Editing a minibinder against a bacterial AMP-binding enzyme C-terminal domain-containing protein

Target sequence: MKSFKRTGGENIYPAELEELLVGVPGLAEAVVIGRPDNTWGEVPLVVAVRQAESSTTDEDVLAVFVDRVARFKRPKAVTWVGALPRTAMGKVQKHVLRDDLA

Starting binder, 75 residues: SEEELERKIFLKKFKDYLKKLEGMSVSELKKVRKSPKFKNMIKEYMKLYEGEPGDKEFDEIYDMVEKFKDKVDNQ

Co-folded model of the target and the binder:
């Protein structure tokens, strides 16, 4: 399981956050990546693909985490993409997302 | 417990520190954010926060820090 660090060395595990996004209306798929932050080290960012004709908002997605994870684990923002970059074997290339969305 | 008491003491100290920052200019806040004292308090805050979701005191302090970040970053 891959993780990212925040200031003070404590981990945030994207898989924990990604599990809460399973079955959220309007999301075709989503992953969580770390975004650099000058105070916190890294903060979670949701990168999501919208289901066709969905009107799901950033706020709808972010609300999923309220009272479900500690405040510092709650994603800072949602970024919508047309598709998640994948290897030929189907694995999401999070490093591509981090490079493109930094 | 002793750990819980130490946590509460630190959280009060950090909250009081953050309140003192409310009157500072953007220029002063930029210096504070780079200071060892601020960085160490952030590290200690994050180290202590291993608790359950919905801890209102931790949430409040996180939001206070975010408010000051917004003031500095949106300049």
């Amino acid at each position: 399981m891959k993780s990212f660090k925040r200031t003070g060395g404590e981990n945030i595990y994207p898989a924990e956050l990604e599990e809460l996004l399973v079955g959220v209306p309007g999301l075709a798929e989503a992953v969580v990546i770390g975004r650099p932050d000058n105070t916190w080290g890294e903060v979670p960012l949701v990168v999501a693909v919208r289901q066709a004709e969905s009107s799901t908002t950033d706020e709808d997605v972010l609300a999923v985490f309220v009272d479900r994870v500690a405040r510092f684990k709650r994603p800072k923002a949602v970024t919508w993409v047309g598709a998640l970059p994948r290897t030929a074997m189907g694995k999401v290339q999070k490093h591509v997302l981090r490079d493109d969305l930094a | 417990s002793e750990e819980e008491l130490e946590r509460k003491i630190f959280l009060k100290k950090f909250k009081d520190y953050l309140k003192k920052l409310e009157g500072m200019s953007v220029s002063e806040l930029k210096k504070v954010r780079k200071s060892p004292k601020f960085k160490n308090m952030i590290k200690e805050y994050m180290k202590l926060y291993e608790g359950e979701p919905g801890d209102k005191e931790f949430d409040e302090i996180y939001d206070m820090v975010e408010k000051f970040k917004d003031k500095v970053d949106n300049q």

The site on the target has two main stretches. One is a loop running from Asp37 to Trp40. The other runs from Arg68 to Lys76 and includes the helical residues Arg71 and Phe72. Together they present aromatic rings flanked by charges, which the binder meets mostly with its helices 3 and 4.

All structures and binding outcomes here are computational estimates, and none has been measured. Each mutant is made from the template, the best design so far, and compared with it.

1. Problem: Binder Met46, in helix 3, rests against target Thr7, Trp40 and Phe72. Binder Gly51, in a loop, has no steady contact, and Asp59, in helix 4, touches target Arg71. True or false: M46K, G51K and D59E together weaken predicted binding. Solution: False, predicted binding is stronger, and this mutant becomes the template. Lys46 keeps both aromatic contacts and hydrogen-bonds to the Trp40 backbone, while the longer Glu59 forms a salt bridge with Arg71. Lys51 finds no steady partner. Either new polar interaction could explain the gain.

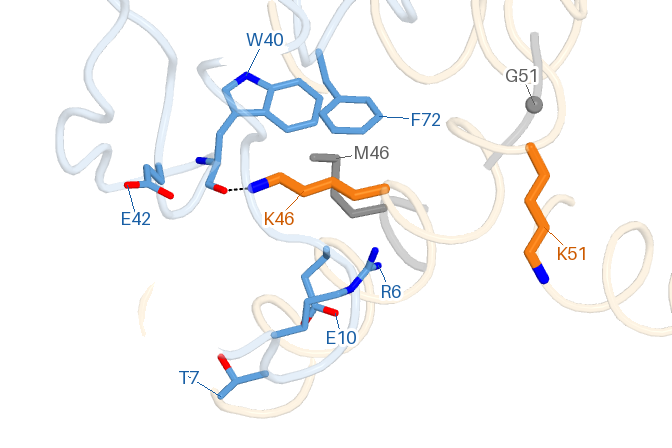
M46K and G51K with target Trp40 and Phe72, showing old side chains in gray, new ones in orange and target residues in blue. Each close-up shows one of several predicted models, with close polar atoms joined by dashes; a bond that most other predictions lack is treated as absent in the text.

2. Problem: In binder helix 3, Ile42 touches target Trp40, while Tyr49 lies against target Ala70, Arg71 and Phe72 and hydrogen-bonds to the Arg71 backbone. How do I42M and Y49P affect the computed favorability of binding? Solution: It goes down. The binder shifts on the target, with Met42 touching Thr39 and Trp40 and Pro49 only grazing target Gly8. Proline cannot supply tyrosine's hydrogen bond and may also distort the helix.

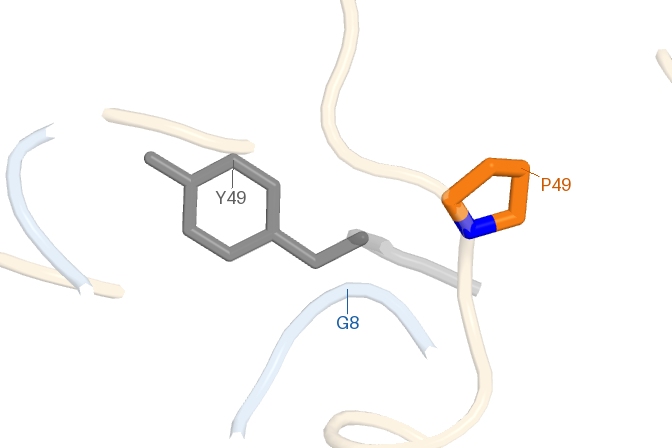
Y49P near target Gly8, with the old binder laid onto the new pose.

3. Problem: Binder Tyr49 bonds to the target's Arg71 backbone, loop residue Glu50 pairs with target Lys73 near target Glu16, and Phe68, in helix 4, touches target Thr39. Do Y49L, E50Q and F68W weaken or strengthen the modelled association? Solution: They weaken it greatly. Leu49 retains only target Phe72, Gln50 touches target Glu10 and Phe72, and Trp68 stays on Thr39. Losing both a hydrogen bond and a salt bridge plausibly outweighs the new packing.

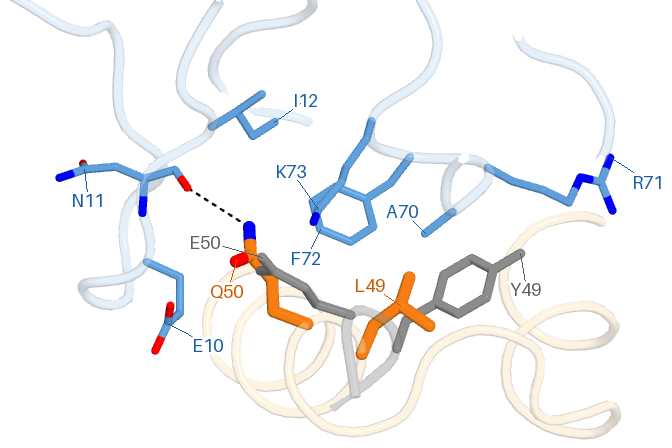
E50Q and Y49L with target Glu10, Arg71, Phe72 and Lys73.

4. Problem: Binder Lys46 and Tyr49 hydrogen-bond to the target backbone at Trp40 and Arg71, respectively. Do K46M and Y49I make this a weaker binder in the prediction? Solution: Yes, weaker. Met46 touches target Arg6 and Trp40, and Ile49 touches target Phe72. Both backbone bonds are gone, suggesting that hydrophobic contact alone is a poor substitute here.

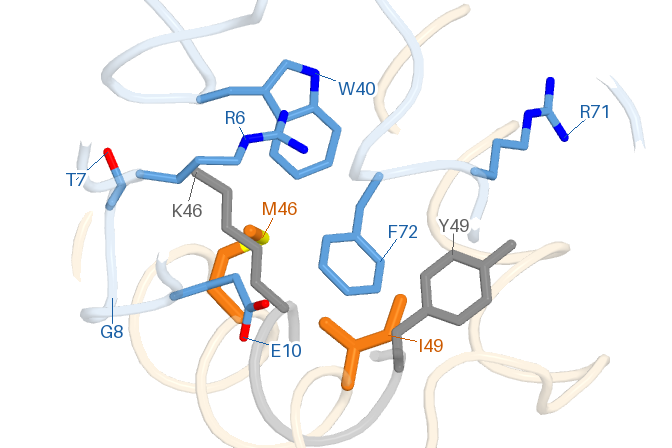
K46M and Y49I with target Arg6, Trp40, Arg71 and Phe72.

5. Problem: Binder Ile42 sits against target Trp40. Binder Lys69, in helix 4, forms a salt bridge with target Asp37 and touches Thr39. State how I42W and K69Y alter the interaction. Solution: The predicted interaction is greatly diminished. The binder cannot be placed reliably, so its new contacts are unknown. Crowding beside Trp40 and loss of the charge pair are both possible causes.

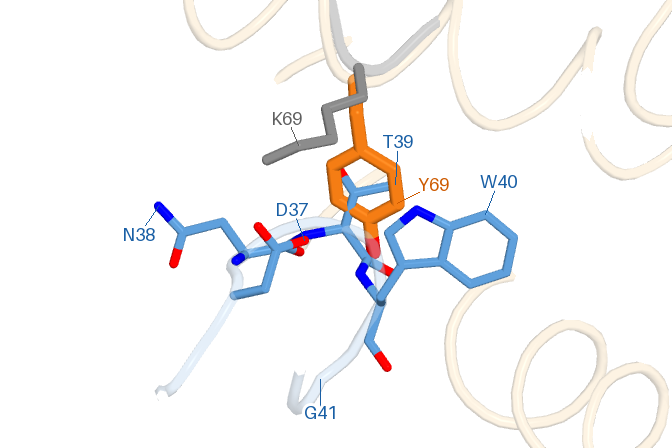
K69Y laid onto the template's pose, with target Asp37, Thr39 and Trp40.

6. Problem: Binder Glu59 and Asp63, a turn apart in helix 4, both form salt bridges with target Arg71. True or false: E59Y and D63W weaken predicted binding. Solution: True, and by a large margin. No trustworthy arrangement of the complex emerges. Replacing both acids with bulky rings probably leaves Arg71 without a compensating charge.

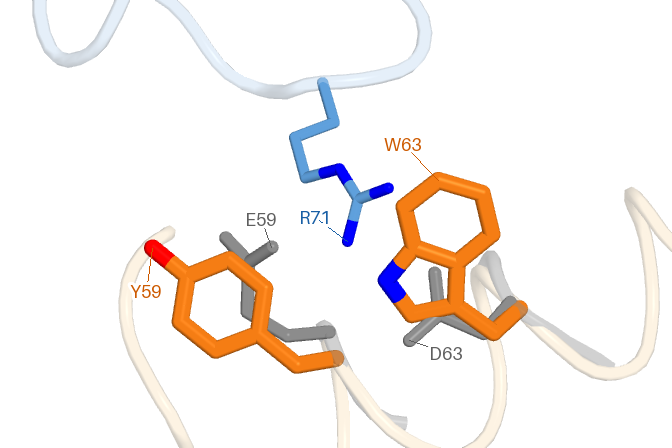
D63W and E59Y laid onto the template's pose, with target Arg71.

7. Problem: Binder Phe38, in helix 3, touches target Thr39, and binder Asp63 pairs with target Arg71. How do F38L and D63P affect the computed favorability of binding? Solution: It falls. Leu38 makes no lasting contact, and Pro63 only brushes Arg71. The lost contacts may contribute, as may strain from a proline within helix 4.

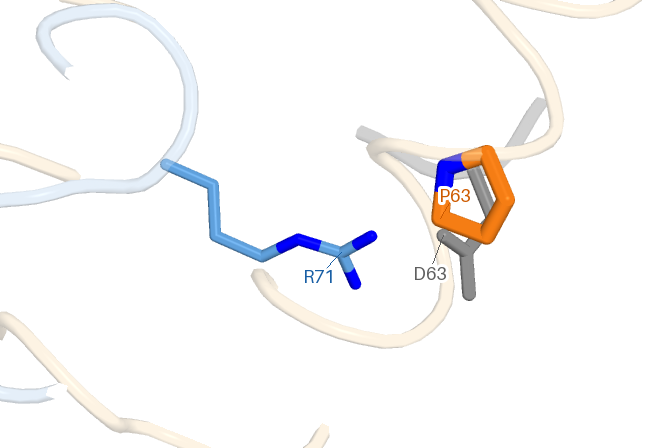
D63P with target Arg71.

8. Problem: Binder Lys46 bonds to the target's Trp40 backbone, and Phe68 touches target Thr39. Binder Glu66, in helix 4, hydrogen-bonds to Trp40 and pairs with target Lys76. Do K46R, E66Y and F68L weaken or strengthen the modelled association? Solution: They weaken it. Arg46 bonds to the target backbone at Trp40 and Glu42, but Tyr66 and Leu68 hardly reach Trp40 and Thr39. Losing glutamate's two polar interactions is a likely cost, though it is not isolated.

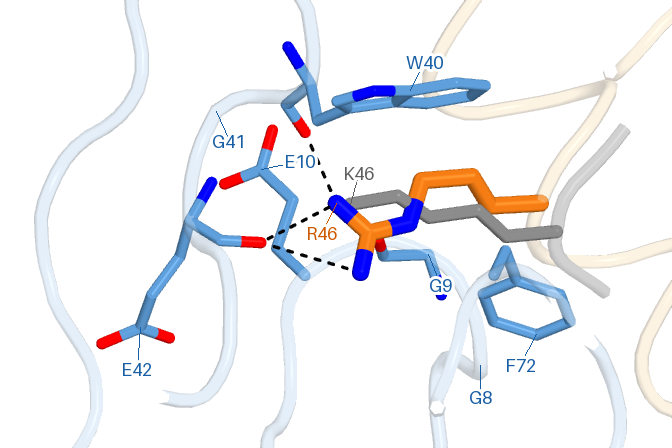
K46R with target Trp40, Glu42 and Phe72.

9. Problem: Binder Arg33, in helix 2, touches target Asn38 and hydrogen-bonds to Thr39, while binder Glu66 links target Trp40 and Lys76. Do R33K and E66V make this a weaker binder in the prediction? Solution: Yes, much weaker, and its placement is uncertain. Lysine preserves the charge at 33, so suspicion falls more on valine, which can make neither of glutamate's polar interactions and suits helices poorly.

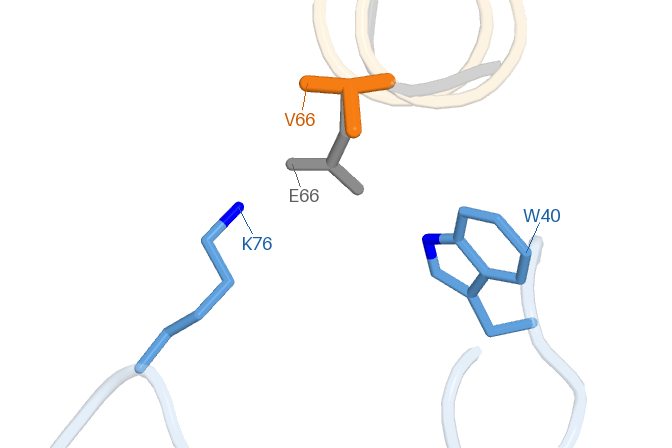
E66V laid onto the template's pose, with target Trp40 and Lys76.

10. Problem: Binder Arg33 hydrogen-bonds to target Thr39, and binder Tyr49 to the target's Arg71 backbone. State how R33Q and Y49D alter the interaction. Solution: They leave the predicted interaction about the same, and the template stays. Gln33 preserves arginine's contacts, and Asp49 bonds to the target backbone at Arg71 and Phe72, although binder Asp63 loses its salt bridge. Hydrogen bonding may therefore matter more than a ring at 49.

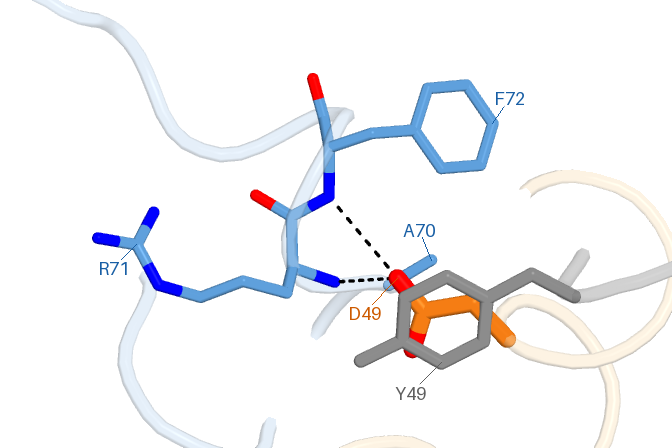
Y49D with target Ala70, Arg71 and Phe72.

11. Problem: Binder Lys46 contacts target Trp40 and Phe72, and binder Tyr62, in helix 4, lies against both rings and target Arg71. True or false: K46R and Y62F weaken predicted binding. Solution: False; it barely shifts, and neither edit is kept. Arg46 bonds to the target backbone at Trp40 and Glu42, and Phe62 retains tyrosine's partners. A long cation at 46 and a ring at 62 seem to preserve what matters.

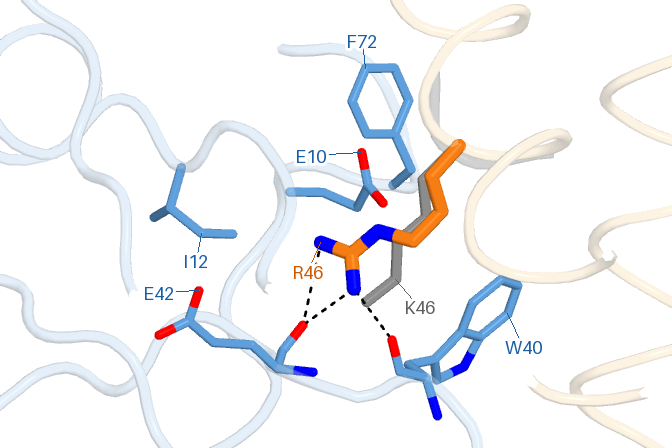
K46R with target Glu10, Trp40, Glu42 and Phe72.

12. Problem: Binder Lys46 bonds to the target's Trp40 backbone, while Pro53, in a binder loop, grazes target Ala70. How do K46Y and P53V affect the computed favorability of binding? Solution: It drops. Tyr46 keeps the backbone bond and touches target Arg6, Glu10, Trp40 and Phe72, and Val53 reaches target Val69. These contacts do not explain the decline, though the missing positive charge at 46 might.

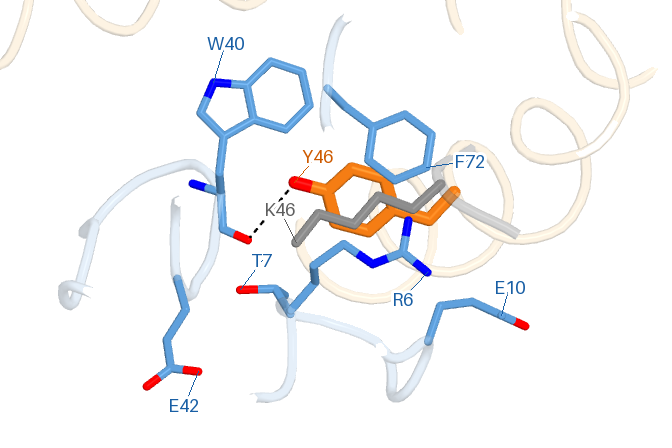
K46Y with target Arg6, Glu10, Trp40 and Phe72.

13. Problem: Binder Ile42 and Val65, from helices 3 and 4, press against target Trp40, and binder Glu66 hydrogen-bonds to it. Do I42T, V65I and E66M weaken or strengthen the modelled association? Solution: They weaken it sharply, leaving no dependable pose. Threonine offers less hydrophobic surface and methionine lacks the carboxylate, so either could undermine the hold on Trp40. The effect of V65I cannot be separated here.

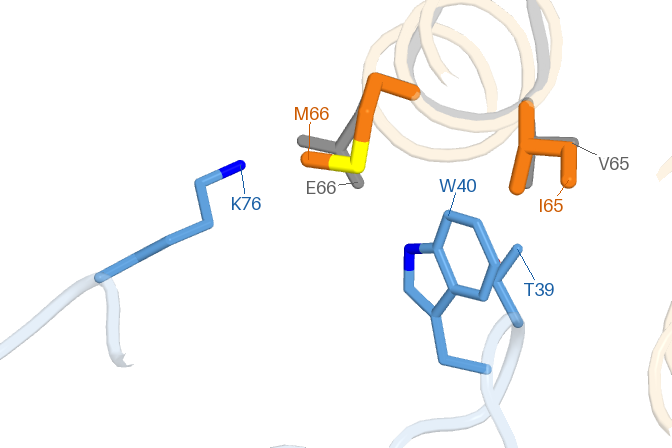
E66M and V65I laid onto the template's pose, with target Thr39, Trp40 and Lys76.

14. Problem: Binder Phe38 touches target Thr39, and binder Lys46 engages target Trp40 and Phe72. Do F38M and K46G make this a weaker binder in the prediction? Solution: Yes, weaker. Met38 has no steady partner, and Gly46 only skims target Gly8, Glu10 and Phe72. Glycine gives up lysine's packing and hydrogen bond, and may also loosen helix 3.

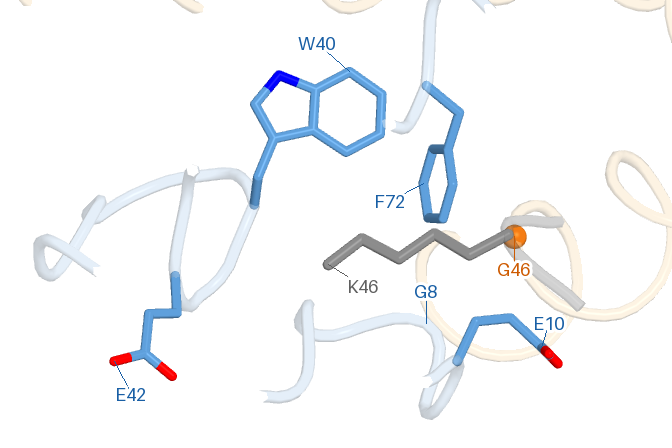
K46G with target Gly8, Glu10, Trp40 and Phe72.

15. Problem: Binder Glu66 interacts with target Trp40 and Lys76, and binder Phe68 with target Thr39. State how E66L and F68Y alter the interaction. Solution: The predicted interaction is severely diminished, and the model is too uncertain to show contacts. Tyrosine adds only a hydroxyl at 68, so removing the carboxylate at 66 is the likelier cause.

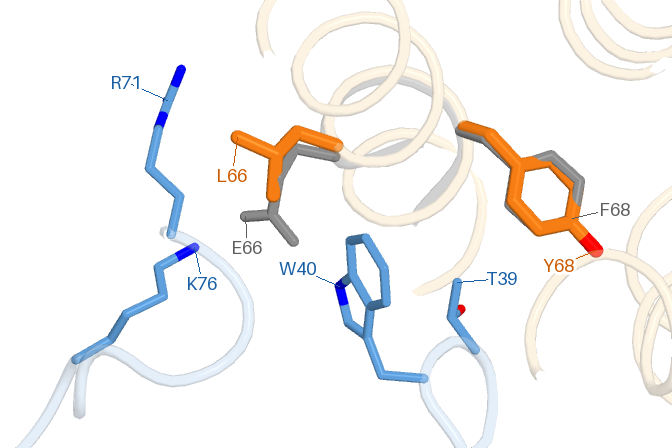
E66L and F68Y laid onto the template's pose, with target Thr39, Trp40 and Lys76.

16. Problem: Binder Arg33 contacts target Asn38 and Thr39, and binder Asp63 pairs with target Arg71. True or false: R33N and D63P weaken predicted binding. Solution: True, greatly. Asn33 hydrogen-bonds to Thr39 and the Asn38 backbone, while Pro63 scarcely meets Arg71. Proline may again disturb helix 4, but the contacts do not explain why this loss exceeds that of mutant 7.

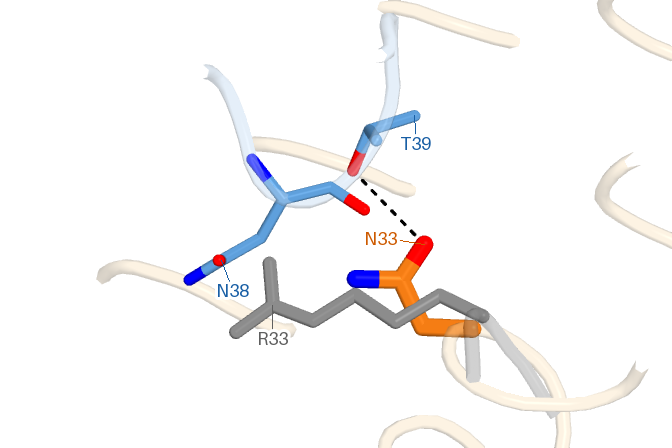
R33N with target Asn38 and Thr39.

17. Problem: Binder Phe38 rests on target Thr39, and binder Asp63 forms a salt bridge with target Arg71. How do F38R and D63N affect the computed favorability of binding? Solution: It goes down. Arg38 only brushes target Asn38 and Thr39, binder Phe68 leaves Thr39, and Asn63 makes a hydrogen bond to Arg71. Since mutant 10 tolerates losing the same salt bridge, reduced packing around Thr39 may be the greater cost.

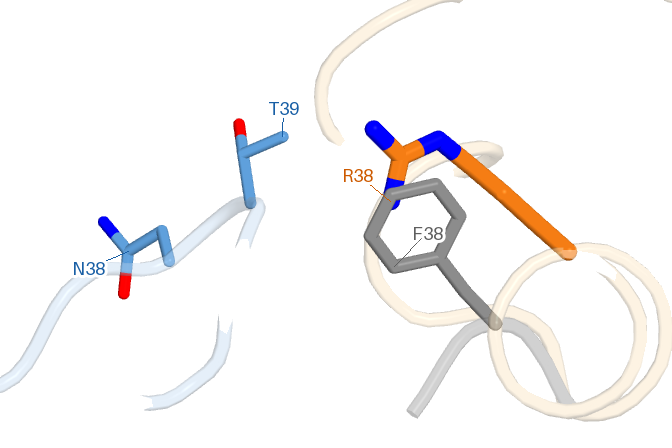
F38R with target Asn38 and Thr39.

18. Problem: Binder Pro53 lightly touches target Ala70, and binder Lys56, in helix 4, has no steady contact. Do P53I and K56P weaken or strengthen the modelled association? Solution: They strengthen it, and this mutant becomes the template. Ile53 settles against target Val69, while Pro56 has no steady partner. Hydrophobic packing may help, but valine reaches Val69 in mutant 12 without a net gain, so an effect of Pro56 on local shape is also possible.

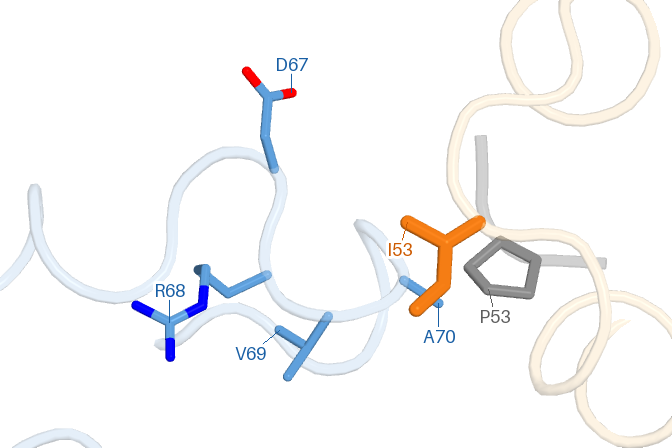
P53I with target Asp67, Arg68, Val69 and Ala70.

19. Problem: In binder helix 4, Phe58 has no steady target contact, and Val65 touches target Trp40. Do F58V and V65I make this a weaker binder in the prediction? Solution: No, a stronger one, and both edits are kept. Ile65 stays on Trp40, and Val58 remains off the interface. Binder Ile53 now also reaches target Asp67 and Arg68, and binder Glu50 gains a backbone hydrogen bond with target Lys73, while binder Tyr49 leaves target Ala70 and Phe72. Isoleucine may fit Trp40 more snugly, or the smaller residue at 58 may let the loop resettle.

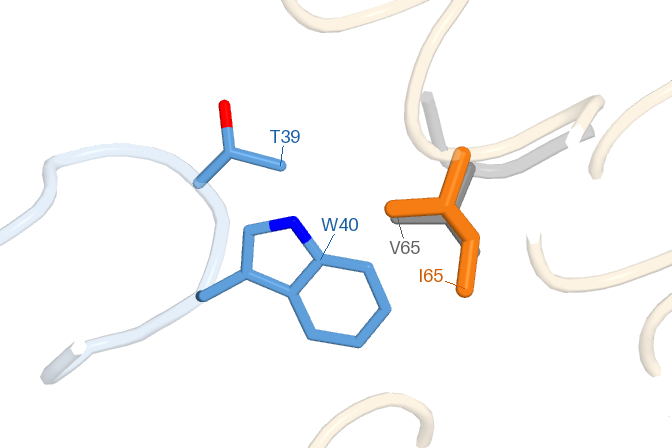
V65I with target Thr39 and Trp40.

Mutant 19 is the best design overall. It carries M46K, G51K, P53I, K56P, F58V, D59E and V65I, has a confidently modelled interface, and is predicted to bind far better than the starting binder.

Final sequence: SEEELERKIFLKKFKDYLKKLEGMSVSELKKVRKSPKFKNMIKEYKKLYEKEIGDPEVEEIYDMIEKFKDKVDNQ

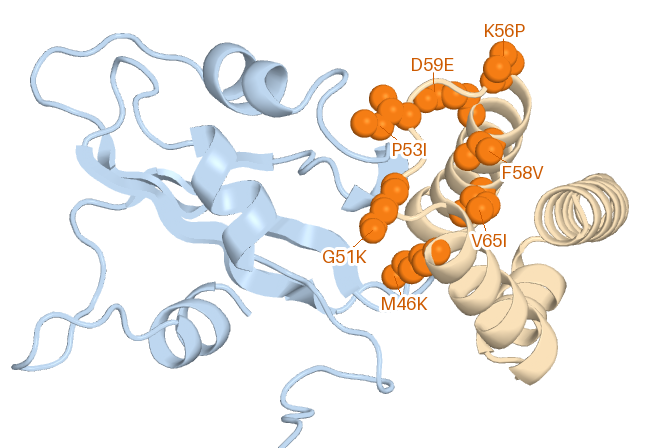
The final complex, with the target in pale blue, the binder in pale orange and side chains that differ from the start as orange spheres.

The predictions favor a binder that surrounds target Trp40 with both packing and hydrogen bonds. That means aliphatic side chains at binder positions 42 and 65, rings at 45 and 62, and lysine or arginine at 46 to reach the target backbone. Position 45 is never varied, so its role rests on contacts alone. Binder Glu66 links Trp40 to target Lys76, and every mutant replacing it fares worse, though always alongside other edits.

Around this center, the predictions favor acids at binder positions 59 and 63 facing target Arg71, lysine at 69 facing target Asp37, phenylalanines at 38 and 68 against target Thr39, and isoleucine at 53 against target Val69. At 49, tyrosine or aspartate able to bond to the target backbone fares better than an aliphatic residue, although that position is not among the final design's contacts. The changes to avoid, on these predictions, are proline at 49 or 63, an uncharged residue at 46, and a hydrophobic or aromatic side chain in place of a paired charge.